Scientist: The target is flavodoxin from Eubacteriales, with this sequence: MEEKSKIAIIYKSKYGTTKKYAGWIAIKLDADLYEISDITSGDLPDYDTIIFGSSLYAEKIRGINFITRNYEKIKNKNIIVFVVGLSENKNSTIDKVIESNFSEDFSNHVKLFYFRGALDYKNLGLLDKIMIKGLKKVLENKRLEELDEYNKFLLKNFYTMIDFTDKNSVIDIVEYVNNLCAKNE

The starting minibinder is: SNAVIISMINAQLSAVREMRAKVQKKKDKKSDDDDDDDDDEKYEEIFEAFDFAEEFLKANLEKAEQ

Structure prediction before any mutation:
Amino acid sequence: MEEKSKIAIIYKSKYGTTKKYAGWIAIKLDADLYEISDITSGDLPDYDTIIFGSSLYAEKIRGINFITRNYEKIKNKNIIVFVVGLSENKNSTIDKVIESNFSEDFSNHVKLFYFRGALDYKNLGLLDKIMIKGLKKVLENKRLEELDEYNKFLLKNFYTMIDFTDKNSVIDIVEYVNNLCAKNE
Amino acid sequence: SNAVIISMINAQLSAVREMRAKVQKKKDKKSDDDDDDDDDEKYEEIFEAFDFAEEFLKANLEKAEQ
């Protein structure tokens, strides 16, 4: 007899936003919460539902190999992925991410959610800051009027935290998972 | 006026994608010569920086389109 659905949330987080979302979801679902380095594939069979959360690199999900490499162990489980990005979720973003990260067979077993994250320039790593400054070099051949307009735009964004984080976004993933657990009972 | 900003952001996006492809080629060539896990960790940090740059530019593109 299956007492209650056991849920694992596994996250990989660089700047903390993915960890925030994972924590909010874990509280609402009463789930076990793991940073990816603190769990092994040997722990996965213990769970009925696996939620993996990470950052989206263009169309690639950081650390997704932990899930996809273990497909045979987990294909009969509920598999949910959430990704965190700064960009607005435009038409077909979810479809492109699924196509880029999962086989067609696995894509039939995964549900993907997109949450918006945050950027605080003060908290960026050194390499990220160097990359941003290097981006100005790409524009060195543009007219000075155009560069001034662009720099004013960027300066406005650099002095304010870009924060699209929305705690209410987790309601949909929580409801989805609860509905899956209800159906299996 | 936002058209100028959008054009500049798109130029930067193209440049990031080109630079990523160049670094990927360099990684592929080095991996043929040496199977060193320290090199894999270093390249992961570099690719994460490219990924951050692309996400940063996409977020600013969205603001410019508003």

Colleague: The structures and every effect on binding discussed here are a model's predictions, plausible but not measured.

Scientist: The first trial is F56H. In the binder's second helix, F56 rests against the target's L119, I132 and F158. What happens?

Colleague: It is expected to hurt, and the binder has no reliable placement. Histidine is more polar than phenylalanine and probably suits that oily patch poorly.

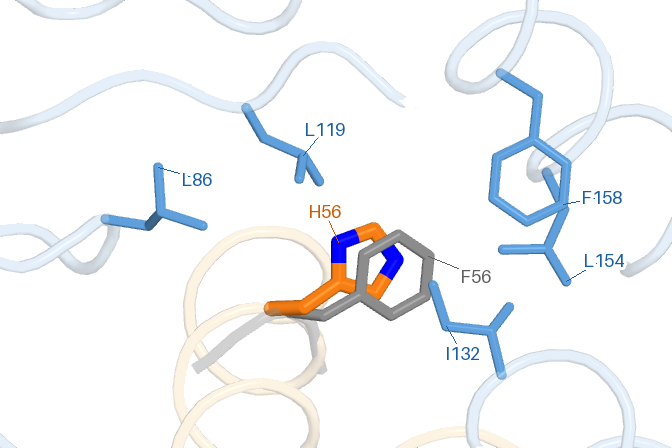
F56H near the target's L119, I132 and F158, with the old side chain gray, the new one orange and target residues blue. The close-ups each come from a single predicted structure, whose polar contacts are dashed; a bond that most other predictions lack is treated as absent in the text.

Scientist: What about M8Y, F52I and F56Y together? M8, in the first helix, touches the target's L139, K142, E146, L147 and Y150. F52, in the second, meets its L119, L124, D128 and I132, near F56's patch.

Colleague: The combination is predicted to be damaging, and its binding mode is uncertain. All three alter largely nonpolar packing, so none can be singled out.

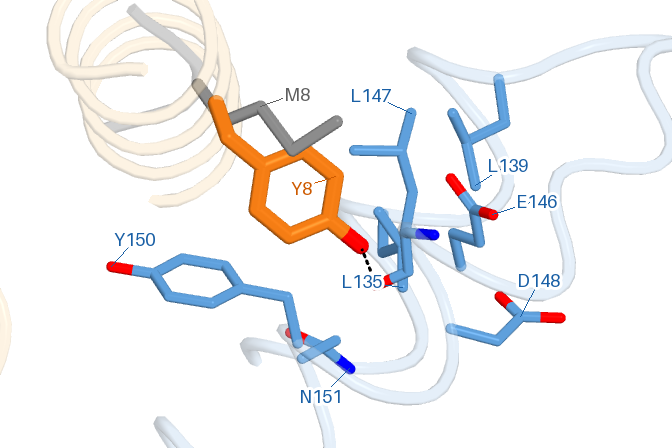
M8Y near the target's L139, E146, L147 and Y150.

Scientist: And M8W alone, replacing the methionine between the target's L139 and Y150?

Colleague: That is expected to hurt, again without a dependable pose. A bulky, rigid ring may not fit where flexible methionine does.

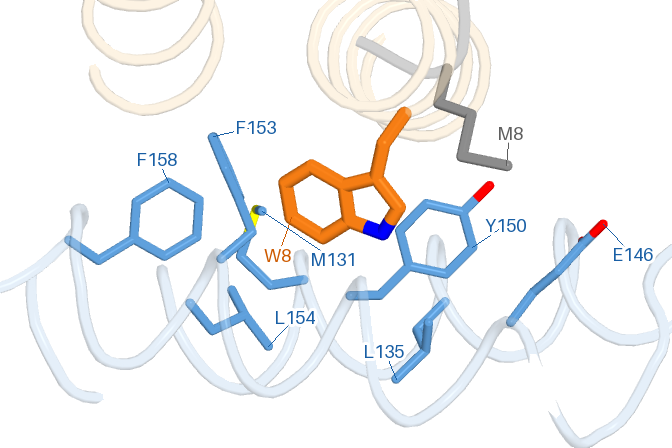
M8W with the target's L135, E146, Y150 and F153.

Scientist: D51, in the binder's second helix, lies against the target's Y57. How does D51I fare?

Colleague: It is predicted to be tolerated, with no real gain, so the parent stays. Isoleucine touches the target's Y57 and A58, and the binder's A59 and E62 reach the target's I162 and F164, respectively. The aspartate's charge seems dispensable.

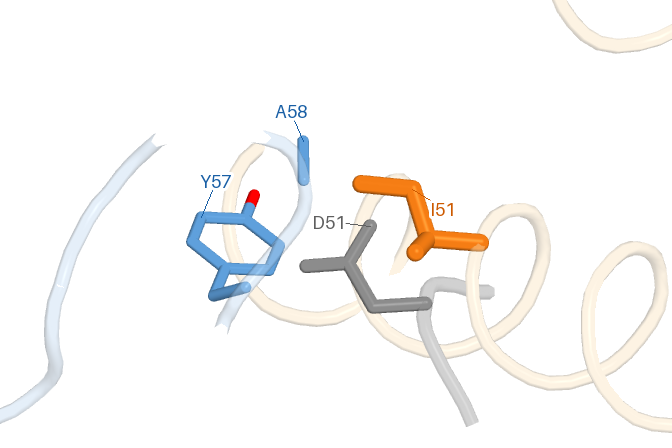
D51I beside the target's Y57 and A58.

Scientist: Take S1F, F52I and E54D. S1, at the binder's tip, grazes the target's E149, E54 brushes its A58, and F52 sits by its L119, L124 and I132.

Colleague: Together they are expected to hurt, leaving the placement unclear. Losing the well-packed F52 ring is a plausible cause, but that mutation isn't isolated here.

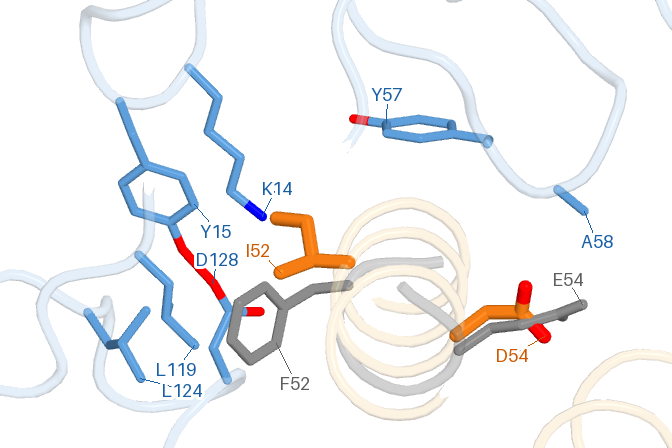
F52I and E54D near the target's Y57, A58, L119, L124 and D128.

Scientist: The binder's A59, in the second helix, touches the target's L86. What does A59F do?

Colleague: It is predicted to be highly advantageous and becomes the parent. Phenylalanine keeps the target's L86 and extends to I162 and F164, probably filling a hydrophobic hollow that alanine leaves mostly empty.

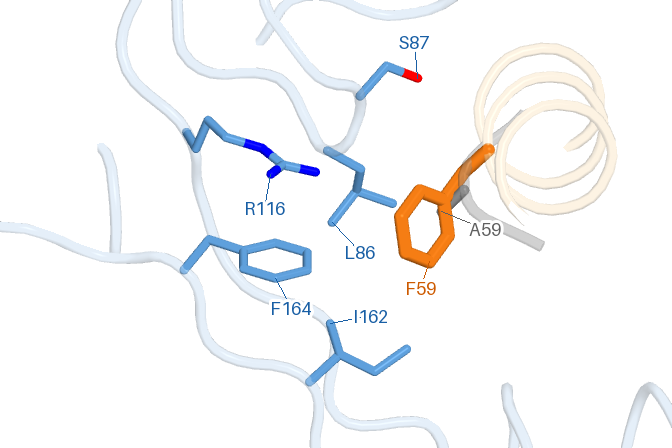
A59F among the target's L86, I162 and F164.

Scientist: Next come D37E, E48D and A49S, all in the second helix. D37 has no lasting target contact, E48 forms a salt bridge with the target's R62, and A49 touches its L127.

Colleague: This set is expected to help, and all three carry forward. D48 pairs with the target's K14 and R62 and leans on Y57. S49 hydrogen-bonds to the target's D128 and the backbone of L127, while E37 stays clear. The added polar pairing may explain the gain, though no single mutation can take the credit.

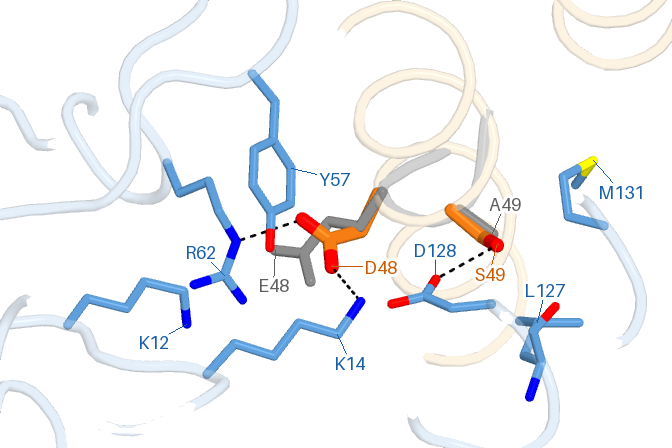
E48D and A49S with the target's K14, Y57, R62, L127 and D128.

Scientist: How about E55P? The binder's E55 rests on the target's Y57 and hydrogen-bonds to the backbone of A58 and L86.

Colleague: The prediction is that it is severely damaging. The binder adopts a different pose, with proline only skimming the target's L86, S87, R116 and M161. Proline cannot make those hydrogen bonds and probably distorts the second helix too.

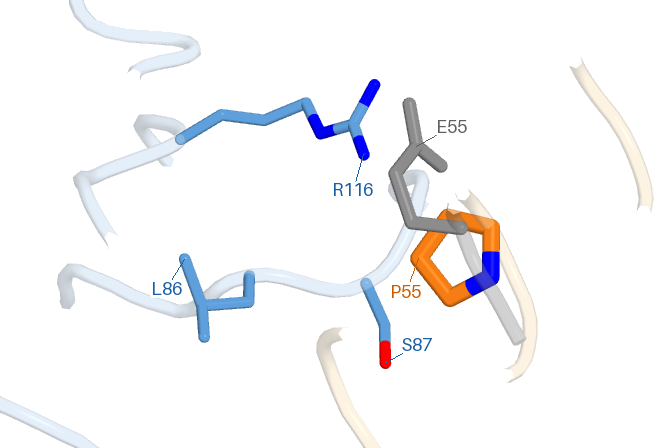
E55P with the target's L86, S87 and R116.

Scientist: In this parent, D51 touches the target's Y57 and forms a salt bridge with its K60. What follows from D51L?

Colleague: Leucine is expected to make little difference and isn't kept. It contacts both residues without the salt bridge, and the binder's R20 no longer sits near the target's like-charged K60. These changes may offset each other.

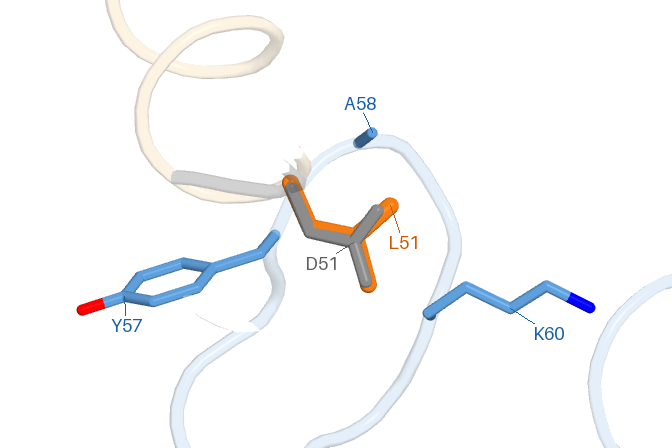
D51L beside the target's Y57 and K60.

Scientist: Consider S1Y, D51T and F56A. S1 grazes the target's E149, D51 meets its Y57 and K60, and F56 covers its L119, I132 and F158.

Colleague: They are expected to hurt badly, and no trustworthy pose emerges. Alanine would leave that hydrophobic patch bare, a likely contributor, although the other mutations may matter.

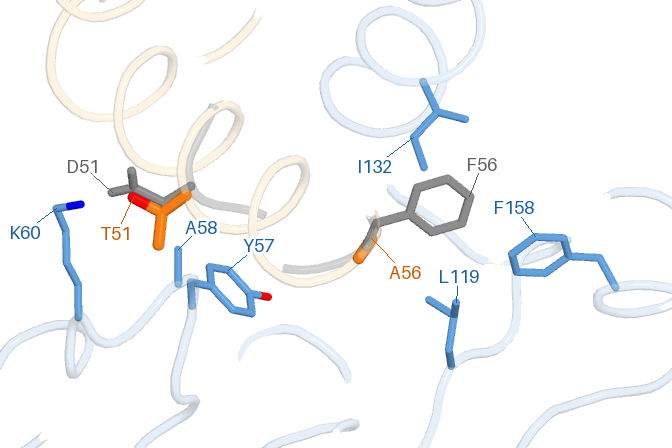
F56A and D51T near the target's Y57, K60, L119, I132 and F158.

Scientist: I9, in the binder's first helix, leans on the target's Y150. What about I9V?

Colleague: Valine is predicted to be tolerated, leaving the parent in place. It still reaches the target's Y150, so the extra carbon apparently adds little.

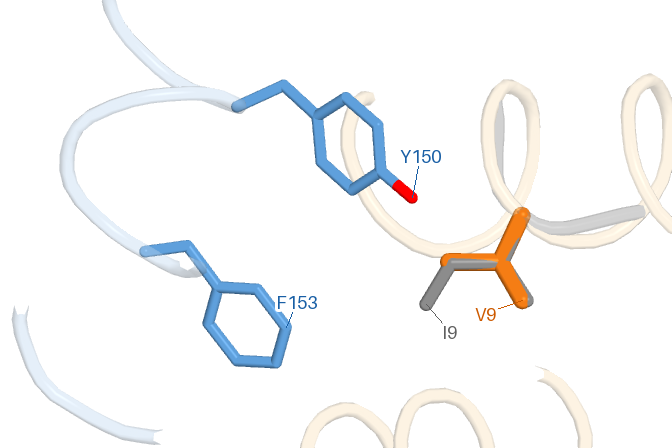
I9V near the target's Y150 and F153.

Scientist: Farther along that helix, A15 touches the target's V138. And A15L?

Colleague: That mutation is predicted to be advantageous and joins the parent. Leucine spans the target's L135 and V138. The binder's Q12 loses its hydrogen bond to the L135 backbone and its contact with V138, and the binder's L57 leaves L135. Better nonpolar coverage presumably outweighs those losses.

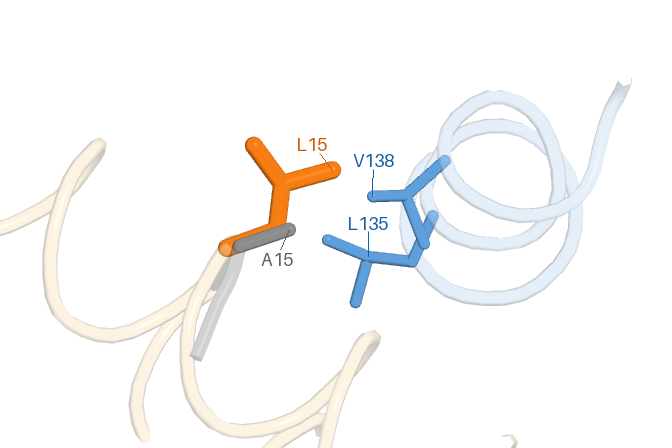
A15L against the target's L135 and V138.

Scientist: What does M8L do, given methionine's contacts with the target's L139, K142, E146, L147 and Y150?

Colleague: It is expected to hurt. Leucine misses the target's E146 and L147, and the binder's I9 and Q12 lose packing against Y150, although Q12 regains its backbone hydrogen bond. With tryptophan also unfavorable, the site seems to prefer a long, slender side chain.

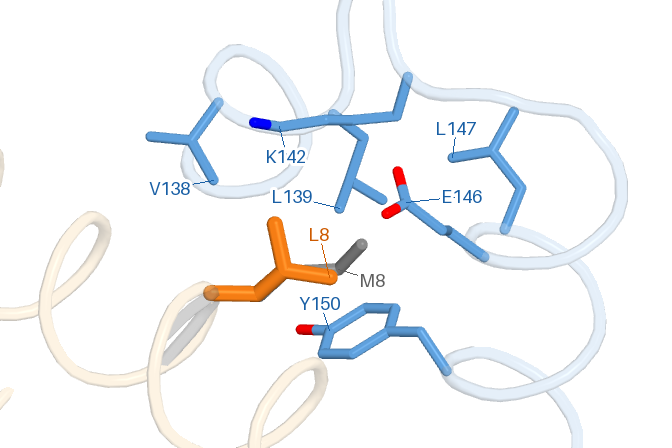
M8L among the target's L139, K142, E146, L147 and Y150.

Scientist: Now A11I, D51Y and N60E. The binder's A11 brushes the target's V138 and L139, D51 meets its Y57 and K60, and N60, in the second helix, touches its F158.

Colleague: This trial is predicted to be very damaging, with no convincing placement. Added bulk or a charge beside a nonpolar surface could contribute, but the effects can't be separated here.

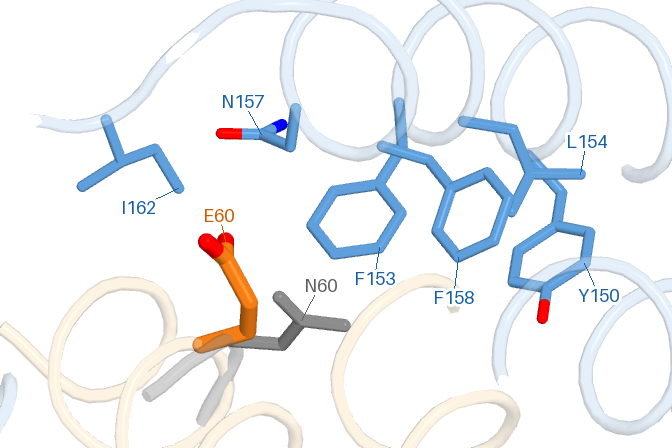
N60E near the target's Y150, F153, L154 and F158.

Scientist: What about F56L, where the ring contacts the target's L119, I132 and F158?

Colleague: It is predicted to be tolerated, without displacing the parent. Leucine retains only the target's I132, which the binder's F52 loses, while the binder's Q12 and D48 gain contacts. Given the histidine result, a sizable nonpolar group seems to matter more than aromaticity.

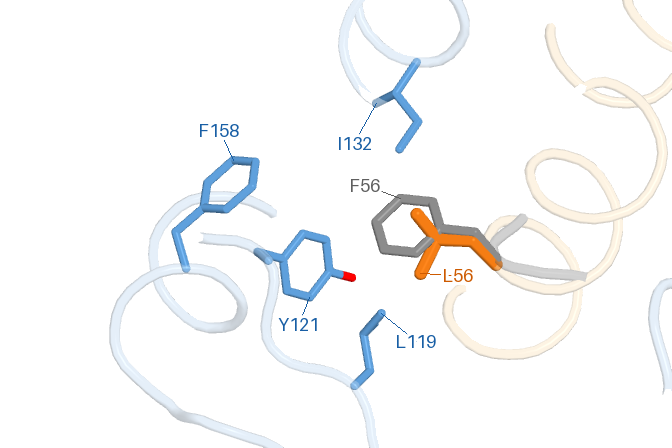
F56L with the target's L119, I132 and F158.

Scientist: And N60E alone, replacing the asparagine against the target's F158?

Colleague: By itself it is expected to hurt, though less than the triple mutation containing it. Glutamate hydrogen-bonds to the target's Y150 and touches L154 and F158. Placing a charge among those nonpolar groups probably costs more than the bond returns.

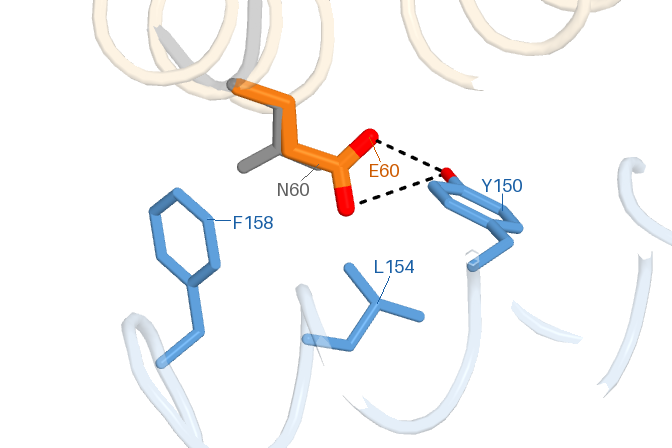
N60E with the target's Y150, L154 and F158.

Scientist: Which design is best overall?

Colleague: The one carrying A15L, D37E, E48D, A49S and A59F. It is predicted to be far better than the start, with a confidently modelled interface: SNAVIISMINAQLSLVREMRAKVQKKKDKKSDDDDDEDDDEKYEEIFDSFDFAEEFLKFNLEKAEQ

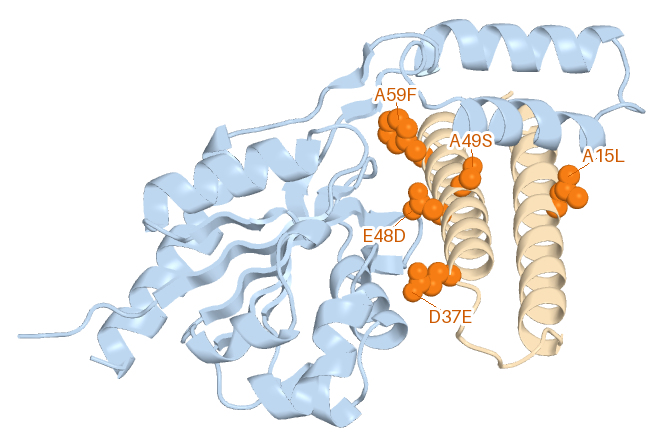
The final complex, with the target pale blue, the binder pale orange and side chains differing from the start as orange spheres.

Scientist: So what does this target want from a binder?

Colleague: The predictions favor hydrophobic coverage from both helices. That means phenylalanine at binder position 59 against the target's L86, I162 and F164, leucine at 15 over its L135 and V138, and methionine at 8 between its L139 and Y150. Position 56 takes phenylalanine or leucine. F52 also packs extensively, though it is never changed alone.

Among polar contacts, they favor keeping E55 against the target's backbone, along with D48 near its K14 and R62 and S49 near its D128, a pair supported only as part of a group. Binder position 51 accepts aspartate, isoleucine or leucine, and 9 accepts isoleucine or valine. They disfavor proline at 55, histidine at 56, glutamate at 60, and tryptophan or leucine at 8.